The target, a 4'-phosphopantetheinyl transferase superfamily protein from Chloroflexota (possibly one domain of it): MIHWLTQTAAAHPDLVLGLSPAGLLTAAEEARFVALHTDKRRRDWLLGRWTAKHLLQQVIAGKIGIPPSLQTITIHNQLNGAPVARYLHPEEETPSPIPDQFTLSISHAGEYAFCALVEQPDWPMGADIEQITPRAAAFVSDYFTPPEQELLRQSPPPFYDMMVTAMWSAKEATLKALQLGLTVDTRAVTCLIAPVHNYPRTWTPFTVELDEGLLVGRLPAHLAAKSNFHRGVLRTALTGWWQMIPGYVLTIVAAPQMGTNSAAVAQ

The starting design, a 78-residue helical minibinder: EKEKFEKIIYELAEEFEDYIDDFNDEDRVKVYKLFFKFYEKYDETIGDGDDDDLLEDFKKKLRAALKDLIEKIEKEKK

Computed backbone of the complex, before any changes:
């Protein structure tokens, strides 16, 4: 199960002011917050932590019947920058039905934070939000694969900018799921999002293809052990889902055996 | 070996995160391309092993290139 949530600063008056709401951050997280250099980075970071912790709180409350304190939820960045969520459960819950570590992905665009959560540690999963804007033709020709460019050429004109945004967001989410975003060519990933004739307002699945030659020896052990390459391409390691909200695209990419369901109410 | 170069890439991405996060996706991809090119360049130095001087040289050159790219992107916005 992949849980997700989007929010803006309107979720709490202190977020609008760029201030940390009471009870949100631990002392270590507060130290990280005050060390951030720009007001925009502080606001985005804070909204991301708010959204992620409330998502985790909702998931835990659904399992044990009461919301835990946000102080028992911590978010820490790994050396590669990927966030990890931990839950410090009371000793009374031992053994607990709640794991003490979760896979988390956080993304920001415009005024939104978007978070996705898996109830297992170290699960390949990435989430991304992007604003729908026109992009130069060179952006498509330089950074998208030939199959992606062909699907974009088939898109009806009113949906073209949304589809470019969706495929780019899908490629970003895929690289996050692989934890490879800064050390691979973006064309190692092909996201096959079919042309649409309306604005998808529910999670719509898409196929992800991974280039064997560009990714050999680079896949996470979980995916590498179950990989079944065919003609230099892996199609079964990851699945994607996308939808639109007004002005933005949301994408999630994850390893199989996880269904995509909304566990949280947006906004 | 490769892990050490990757660690440096992620450290520099974090160091400049405040700028990179503000970029639109067309500008961010220029930064991704810079990181990938540097990663490829040092991937070809197989056999030079664990030279600390090589890692420090890599970090210095990548930081300088990244600063130049960010300044160029920001000037074009203004």
């Amino acid at each position: 199960m992949i849980h997700w949530l989007t929010q803006t600063a309107a979720a709490h008056p202190d977020l609008v002011l760029g201030l940390s709401p009471a009870g949100l951050l631990t002392a270590a997280e507060e130290a990280r917050f005050v060390a951030l250099h720009t007001d925009k980075r502080r606001r985005d970071w804070l909204l991301g932590r708010w959204t992620a912790k409330h998502l985790l709180q909702q998931v835990i409350a659904g399992k044990i019947g009461i919301p835990p304190s946000l102080q028992t939820i911590t978010i820490h960045n790994q050396l590669n920058g990927a966030p990890v969520a931990r839950y410090l459960h009371p000793e009374e819950e031992t053994p607990s039905p709640i794991p003490d570590q979760f896979t988390l992905s956080i993304s920001h665009a415009g005024e939104y934070a978007f978070c996705a959560l898996v109830e297992q540690p170290d699960w390949p999963m990435g989430a991304d939000i992007e604003q729908i804007t026109p992009r130069a033709a060179a952006f498509v020709s330089d950074y998208f694969t030939p199959p992606e460019q062909e699907l974009l050429r088939q898109s009806p004109p009113p949906f073209y900018d949304m589809m470019v945004t969706a495929m780019w967001s899908a490629k970003e989410a895929t690289l996050k799921a692989l934890q490879l975003g800064l050390t691979v060519d973006t064309r190692a990933v092909t996201c096959l999002i079919a042309p649409v004739h309306n604005y998808p307002r529910t999670w719509t699945p898409f196929t992800v293809e991974l280039d064997e030659g560009l990714l050999v020896g680079r896949l996470p052990a979980h995916l590498a052990a179950k990989s079944n390459f065919h003609r230099g391409v892996l199609r079964t390691a990851l699945t994607g889902w996308w939808q639109m909200i007004p002005g933005y695209v949301l994408t999630i990419v994850a390893a199989p055996q996880m269904g995509t369901n909304s566990a949280a109410v947006a906004q | 070996e490769k892990e050490k170069f990757e660690k440096i890439i992620y450290e520099l991405a974090e160091e400049f995160e405040d700028y990179i996060d503000d970029f639109n996706d067309e500008d961010r991809v220029k930064v991704y391309k810079l990181f990938f090119k540097f990663y490829e360049k040092y991937d070809e130095t197989i056999g030079d092993g664990d030279d600390d001087d090589l890692l420090e040289d890599f970090k210095k050159k990548l930081r300088a290139a990244l600063k130049d790219l960010i300044e160029k992107i920001e000037k074009e916005k203004k």

The target site combines a largely nonpolar loop stretch (Leu182, Thr183, Val184) with an aromatic patch (Phe139, Tyr143, Trp168) bordered by Glu130, Arg135 and Glu172. Binder helix 2 lies across both. Helix 1 also reaches target Leu182, along with the loop at Leu79 and Asn80 and the basic pair Lys40 and Arg41.

All structures and binding effects described here come from computation, and none has been measured. Each trial changes the template, meaning the best design so far.

Trial 1. What do E14W and E17D in helix 1 do together with F36N in helix 2?

Prediction: The variant is inferior by the score, and the template stays. Binder Phe36 rests against target Thr183, Val184 and Asp185, whereas the smaller Asn36 reaches only Thr183. Binder Asp17 keeps the salt bridge to target Arg41 but loses the packing against it, and Trp14 trades a faint contact with target Arg32 for one with Asn77. Reduced packing may explain the result, though no change is tested alone.

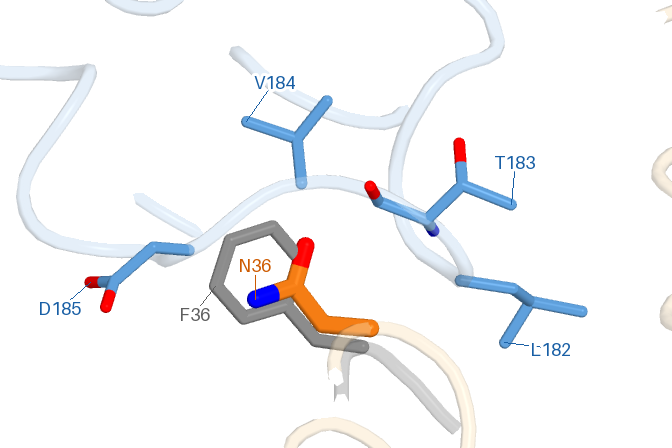
F36N is shown with the old side chain in gray, the new one in orange, and target Leu182, Thr183, Val184 and Asp185 in blue. These views use one predicted model apiece and draw its polar contacts as dashes; a bond that most other predictions lack is treated as absent in the text.

Trial 2. How does I9A in helix 1 fare?

Prediction: Predicted binding is much weaker, so Ile9 stays. In the template it lies against target Leu182, while the variant cannot be placed reliably on the target. Alanine is probably too short to maintain this hydrophobic contact.

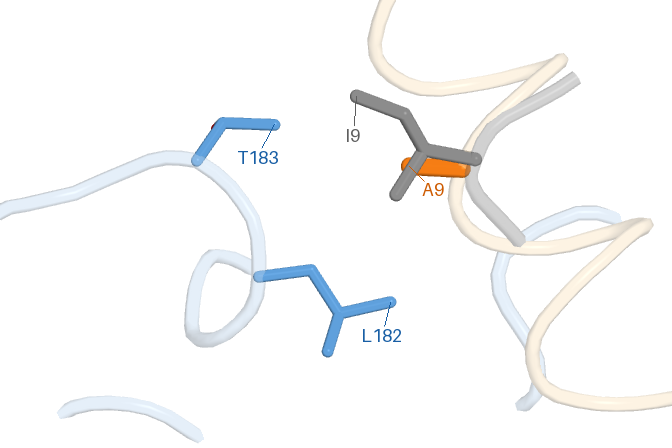
I9A is shown beside target Leu182 and Thr183.

Trial 3. What follows from F36Y in helix 2?

Prediction: The change is predicted to boost binding and enters the template. Binder Tyr36 keeps the ring's contacts with target Thr183, Val184 and Asp185 and adds a hydrogen bond to Asp185. That bond plausibly supplies the gain, even though binder Glu6 and Arg28 lose their salt bridges to target Arg218 and Glu130, and binder Tyr10 loses its hydrogen bond to the backbone of target Gln179.

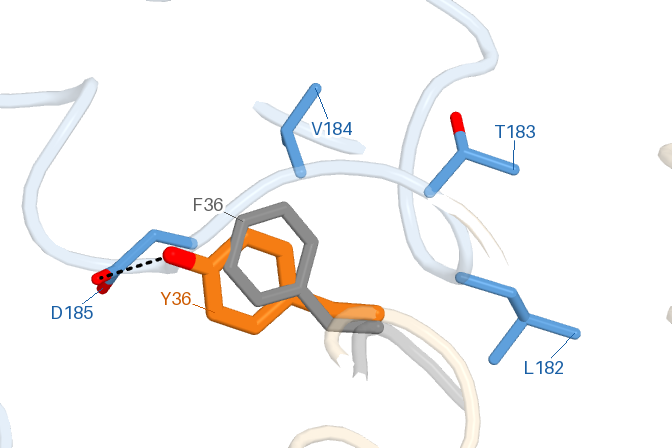
F36Y is shown with target Leu182, Thr183, Val184 and Asp185.

Trial 4. What happens with D18E and D21K in helix 1, plus Y32Q in helix 2?

Prediction: The set is predicted to be strongly deleterious and is dropped. In the template, Asp18 meets target Thr38, Asp21 grazes target Lys40 and Arg41, and Tyr32 leans on target Leu182. The variant has no dependable bound model. A lysine may be repelled by the basic pair, and glutamine may cover the leucine poorly, but these effects cannot be separated.

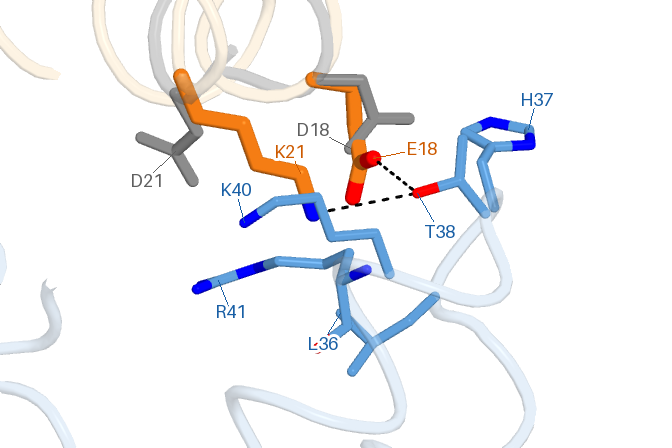
D18E and D21K are shown near target His37, Thr38, Lys40 and Arg41.

Trial 5. What is the effect of F35E and Y36R in helix 2?

Prediction: This design is far inferior by the score, and the template is kept. Binder Phe35 normally contacts target Leu182, and Tyr36 covers the next stretch of that loop. With both replaced, the binder's position is uncertain. Flexible, charged side chains are probably poor substitutes for rings on this largely nonpolar surface.

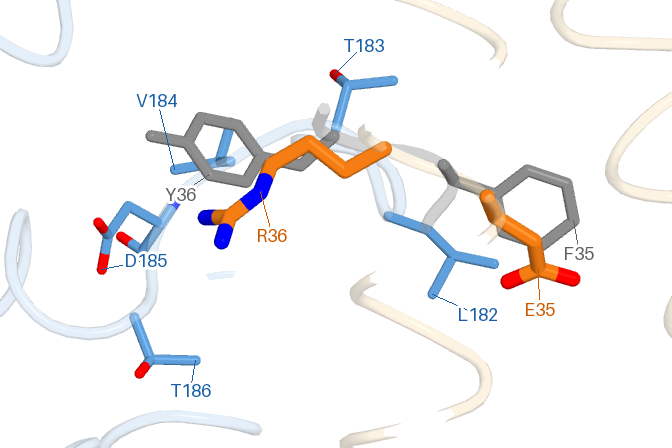
Y36R and F35E are shown along the target loop from Leu182 to Thr186.

Trial 6. How do Y10S in helix 1 and F35L and Y36F in helix 2 fare together?

Prediction: They are predicted to diminish binding sharply and are not kept. No reliable complex emerges. Binder Tyr10, which touches target Asn80 and Leu182, shrinks to serine, and binder Phe35 also loses its ring beside that leucine. Y36F undoes the gain of trial 3, and thinner packing around target Leu182 may add to the cost.

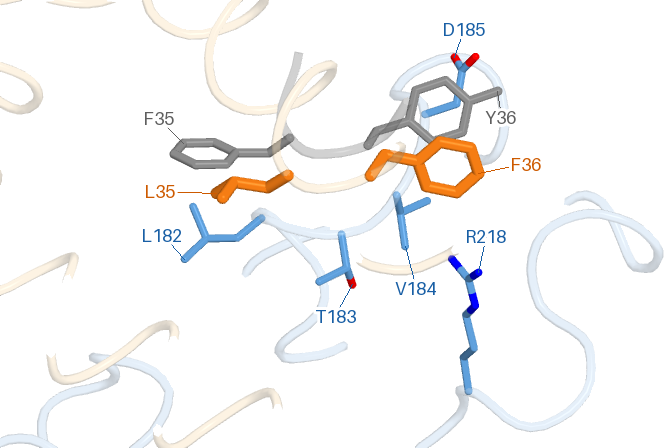
Y36F and F35L are shown with target Leu182, Thr183, Asp185 and Arg218.

Trial 7. What do K7Y and Y10M do in helix 1?

Prediction: Predicted binding is far weaker, and neither change is kept. Template Lys7 lies against target Leu79, near where Tyr10 meets target Asn80 and Leu182. The new contacts cannot be assigned with confidence. Methionine is hydrophobic but may not replace a flat ring, or a tyrosine at position 7 may fit badly.

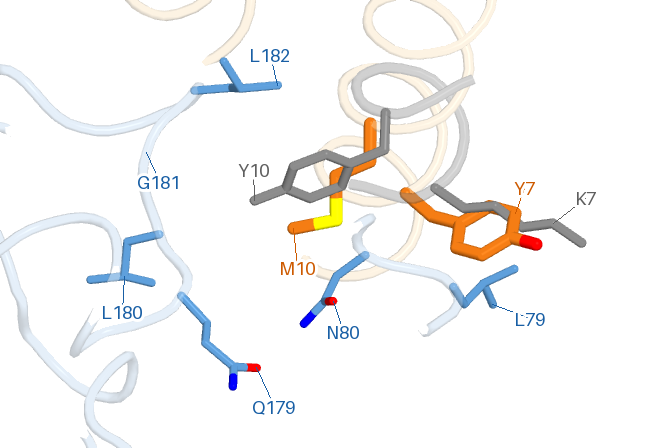
Y10M and K7Y are shown near target Leu79, Asn80 and Leu182.

Trial 8. What about K7R and Y10D in helix 1, with E71K in helix 3?

Prediction: The combination is far inferior by the score and is discarded. It has no trustworthy bound arrangement. K7R preserves a long, positive side chain where the template meets target Leu79, and binder Glu71 has no lasting target contact to lose. Suspicion therefore falls on Y10D, which replaces the ring beside target Leu182 with a short acid.

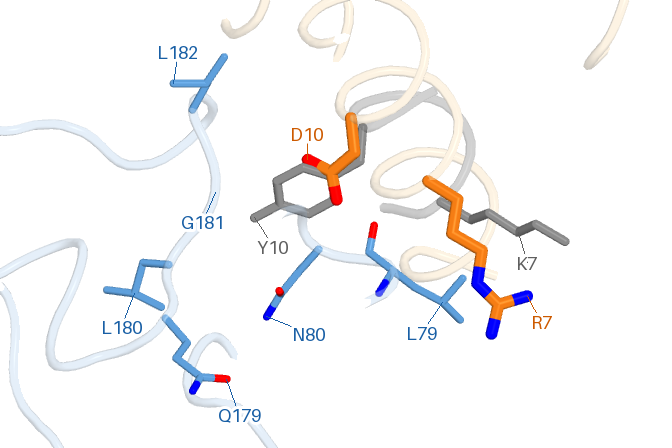
Y10D and K7R are shown with target Leu79, Asn80 and Leu182.

Trial 9. What does Y10N in helix 1 do alone?

Prediction: It is predicted to be strongly deleterious, so Tyr10 remains. The variant cannot be positioned with confidence, and this time a single change is responsible. A small polar side chain probably cannot span target Asn80 and Leu182 as the ring does, which also fits trials 6 and 8.

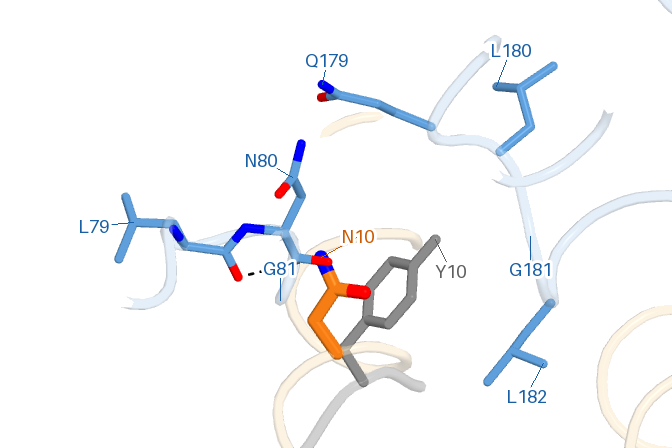
Y10N is shown among target Leu79, Asn80, Gln179 and Leu182.

Trial 10. How does D25K in helix 2 fare?

Prediction: The change is predicted to diminish binding greatly and is rejected. Binder Asp25 has mixed surroundings on the target: it forms a salt bridge with Arg135 and touches Phe139 and Trp168, but sits near the like charge of Glu130. Lysine might seem a partner for that glutamate, yet no convincing complex results. Its length, or its charge near target Arg135, may be the obstacle.

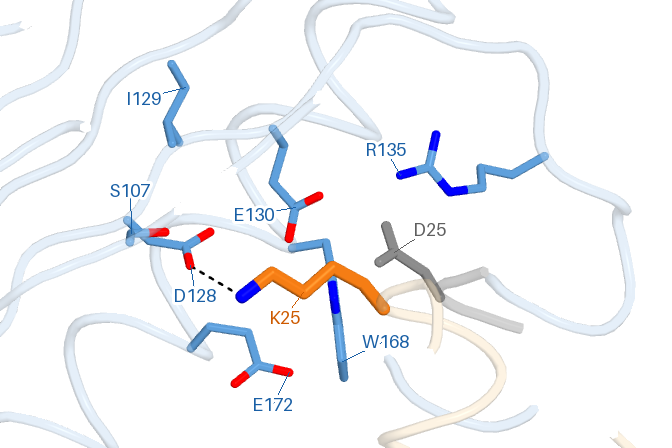
D25K is shown with target Glu130, Arg135, Trp168 and Glu172.

Trial 11. What follows from D25W, E26Y and D43Q, all in helix 2?

Prediction: Predicted binding is much weaker, and the template stands. Besides the contacts of Asp25, the changes put at risk those of binder Glu26, which lies along target Arg135 and Phe139 and hydrogen-bonds to the backbone of Ala136. Binder Asp43 has no regular target partner. Two bulky rings may crowd the aromatic patch, but the variant's placement is too uncertain to show this.

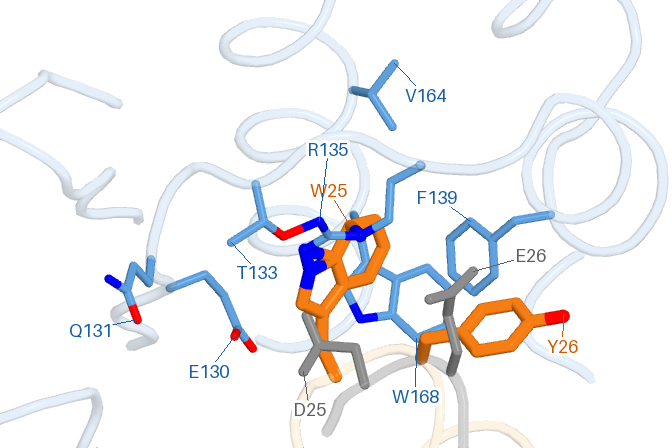
D25W and E26Y are shown near target Glu130, Arg135, Phe139 and Trp168.

Trial 12. What happens with K7R in helix 1 and K33A in helix 2?

Prediction: The pair is superior by the score, and both changes join the template. Binder Arg7 only brushes target Leu79, where lysine makes fuller contact, and position 33 stays at the fringe of target Tyr143. Binder Glu6 regains its salt bridge to target Arg218, which may help. The contacts at the changed positions do not explain the gain.

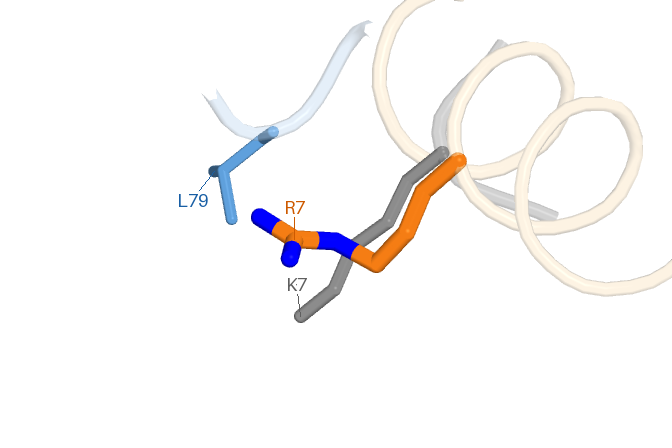
K7R is shown beside target Leu79.

Trial 13. What is the effect of E3K in helix 1?

Prediction: It is predicted to be neutral and is not carried forward. Neither side chain engages the target consistently, which probably explains the tolerance for reversed charge. Binder Arg7 and Asp18 gain packing against target Leu79 and Arg41, respectively, without a clear benefit.

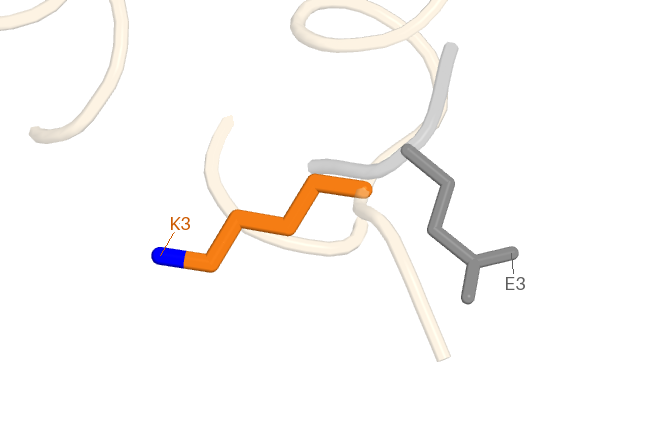
E3K is shown with no target residue close enough to draw.

Trial 14. What does Y10N do in the template that now carries Arg7 and Ala33?

Prediction: The variant is far inferior by the score, and Tyr10 is retained. Here the new contacts can be read. Binder Asn10 still touches target Asn80 and adds a hydrogen bond to the backbone of Leu79, but it no longer reaches Leu182. The salt bridge from binder Glu6 to target Arg218 also disappears. The new hydrogen bond apparently cannot make up for the ring's hydrophobic packing.

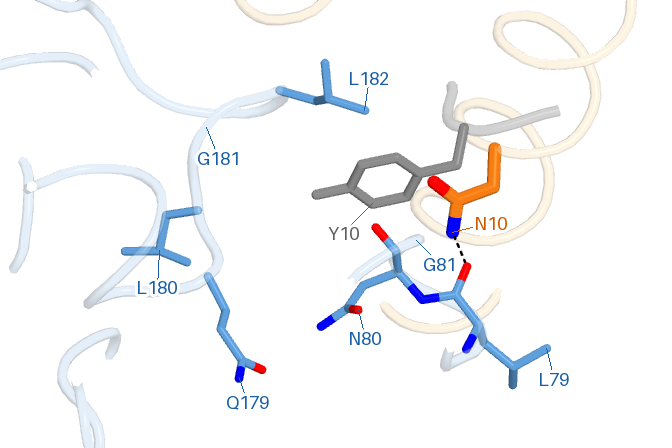
Y10N is shown with target Leu79, Asn80, Gly81 and Leu182.

Trial 15. How do D25A and V29A in helix 2 fare with A64K in helix 3?

Prediction: The set is predicted to be beneficial and becomes part of the template. Binder Ala25 keeps contact with target Trp168, gives up Phe139 and the Arg135 salt bridge, and no longer holds a negative charge near Glu130. Binder Ala29 touches target Phe139, Tyr143 and Trp168, as valine does, while position 64 has no steady target contact in either form. Relief of repulsion without added bulk could explain the contrast with lysine and tryptophan at position 25, although none of the three changes is isolated.

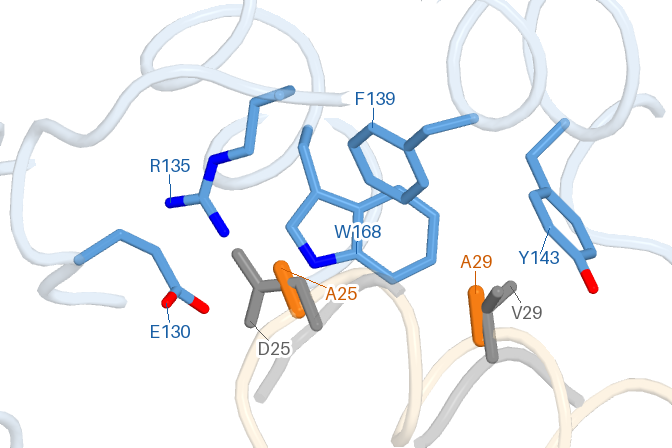
D25A and V29A are shown with target Glu130, Arg135, Phe139, Tyr143 and Trp168.

Trial 16. What does K67E do in helix 3?

Prediction: Predicted binding is about the same, so the template keeps Lys67. Neither residue makes a persistent contact with the target, so charge here probably matters little to the interface.

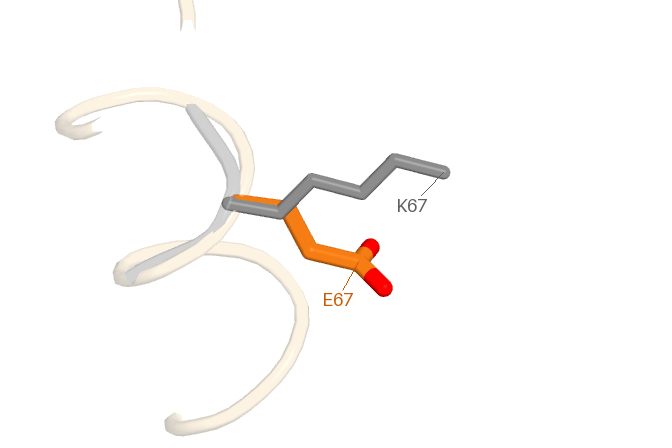
K67E is shown without any target residue near enough to include.

The best design overall comes from trial 15. It carries K7R, D25A, V29A, K33A, F36Y and A64K, is far superior to the start by the score, and has a confidently modelled interface.

Its sequence: EKEKFERIIYELAEEFEDYIDDFNAEDRAKVYALFYKFYEKYDETIGDGDDDDLLEDFKKKLRKALKDLIEKIEKEKK

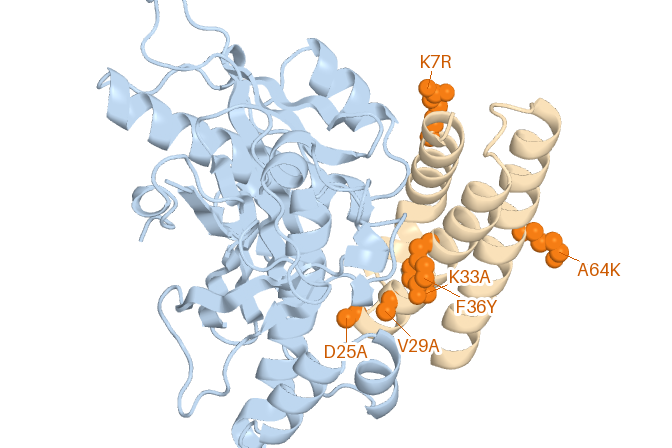
The final complex is shown with the target in pale blue, the binder in pale orange, and side chains that differ from the start as orange spheres.

The predictions favor a binder that surrounds target Leu182 with large hydrophobic side chains. The evidence is clearest for binder Ile9 and Tyr10, since Tyr32 and Phe35 are changed only in combinations. At position 36 they favor tyrosine, whose ring covers target Thr183 to Asp185. Its hydrogen bond varies, going to Asp185 in trial 3 and backbone to backbone with target Leu182 in the final model.

Against the target's aromatic patch, the predictions favor small, uncharged residues at binder positions 25 and 29, judged as a set. Complementary charges line the final interface, though their individual worth is untested: binder Glu14 pairs with target Arg32, Glu17 and Asp21 with target Arg41, Asp22 with target Lys40, and Arg28 with target Glu130 and Glu172. Charge reversal at binder positions 3 and 67 makes little predicted difference. The predictions argue against shrinking Ile9, replacing Tyr10, charging positions 35 and 36 together, or placing a long or bulky side chain at position 25.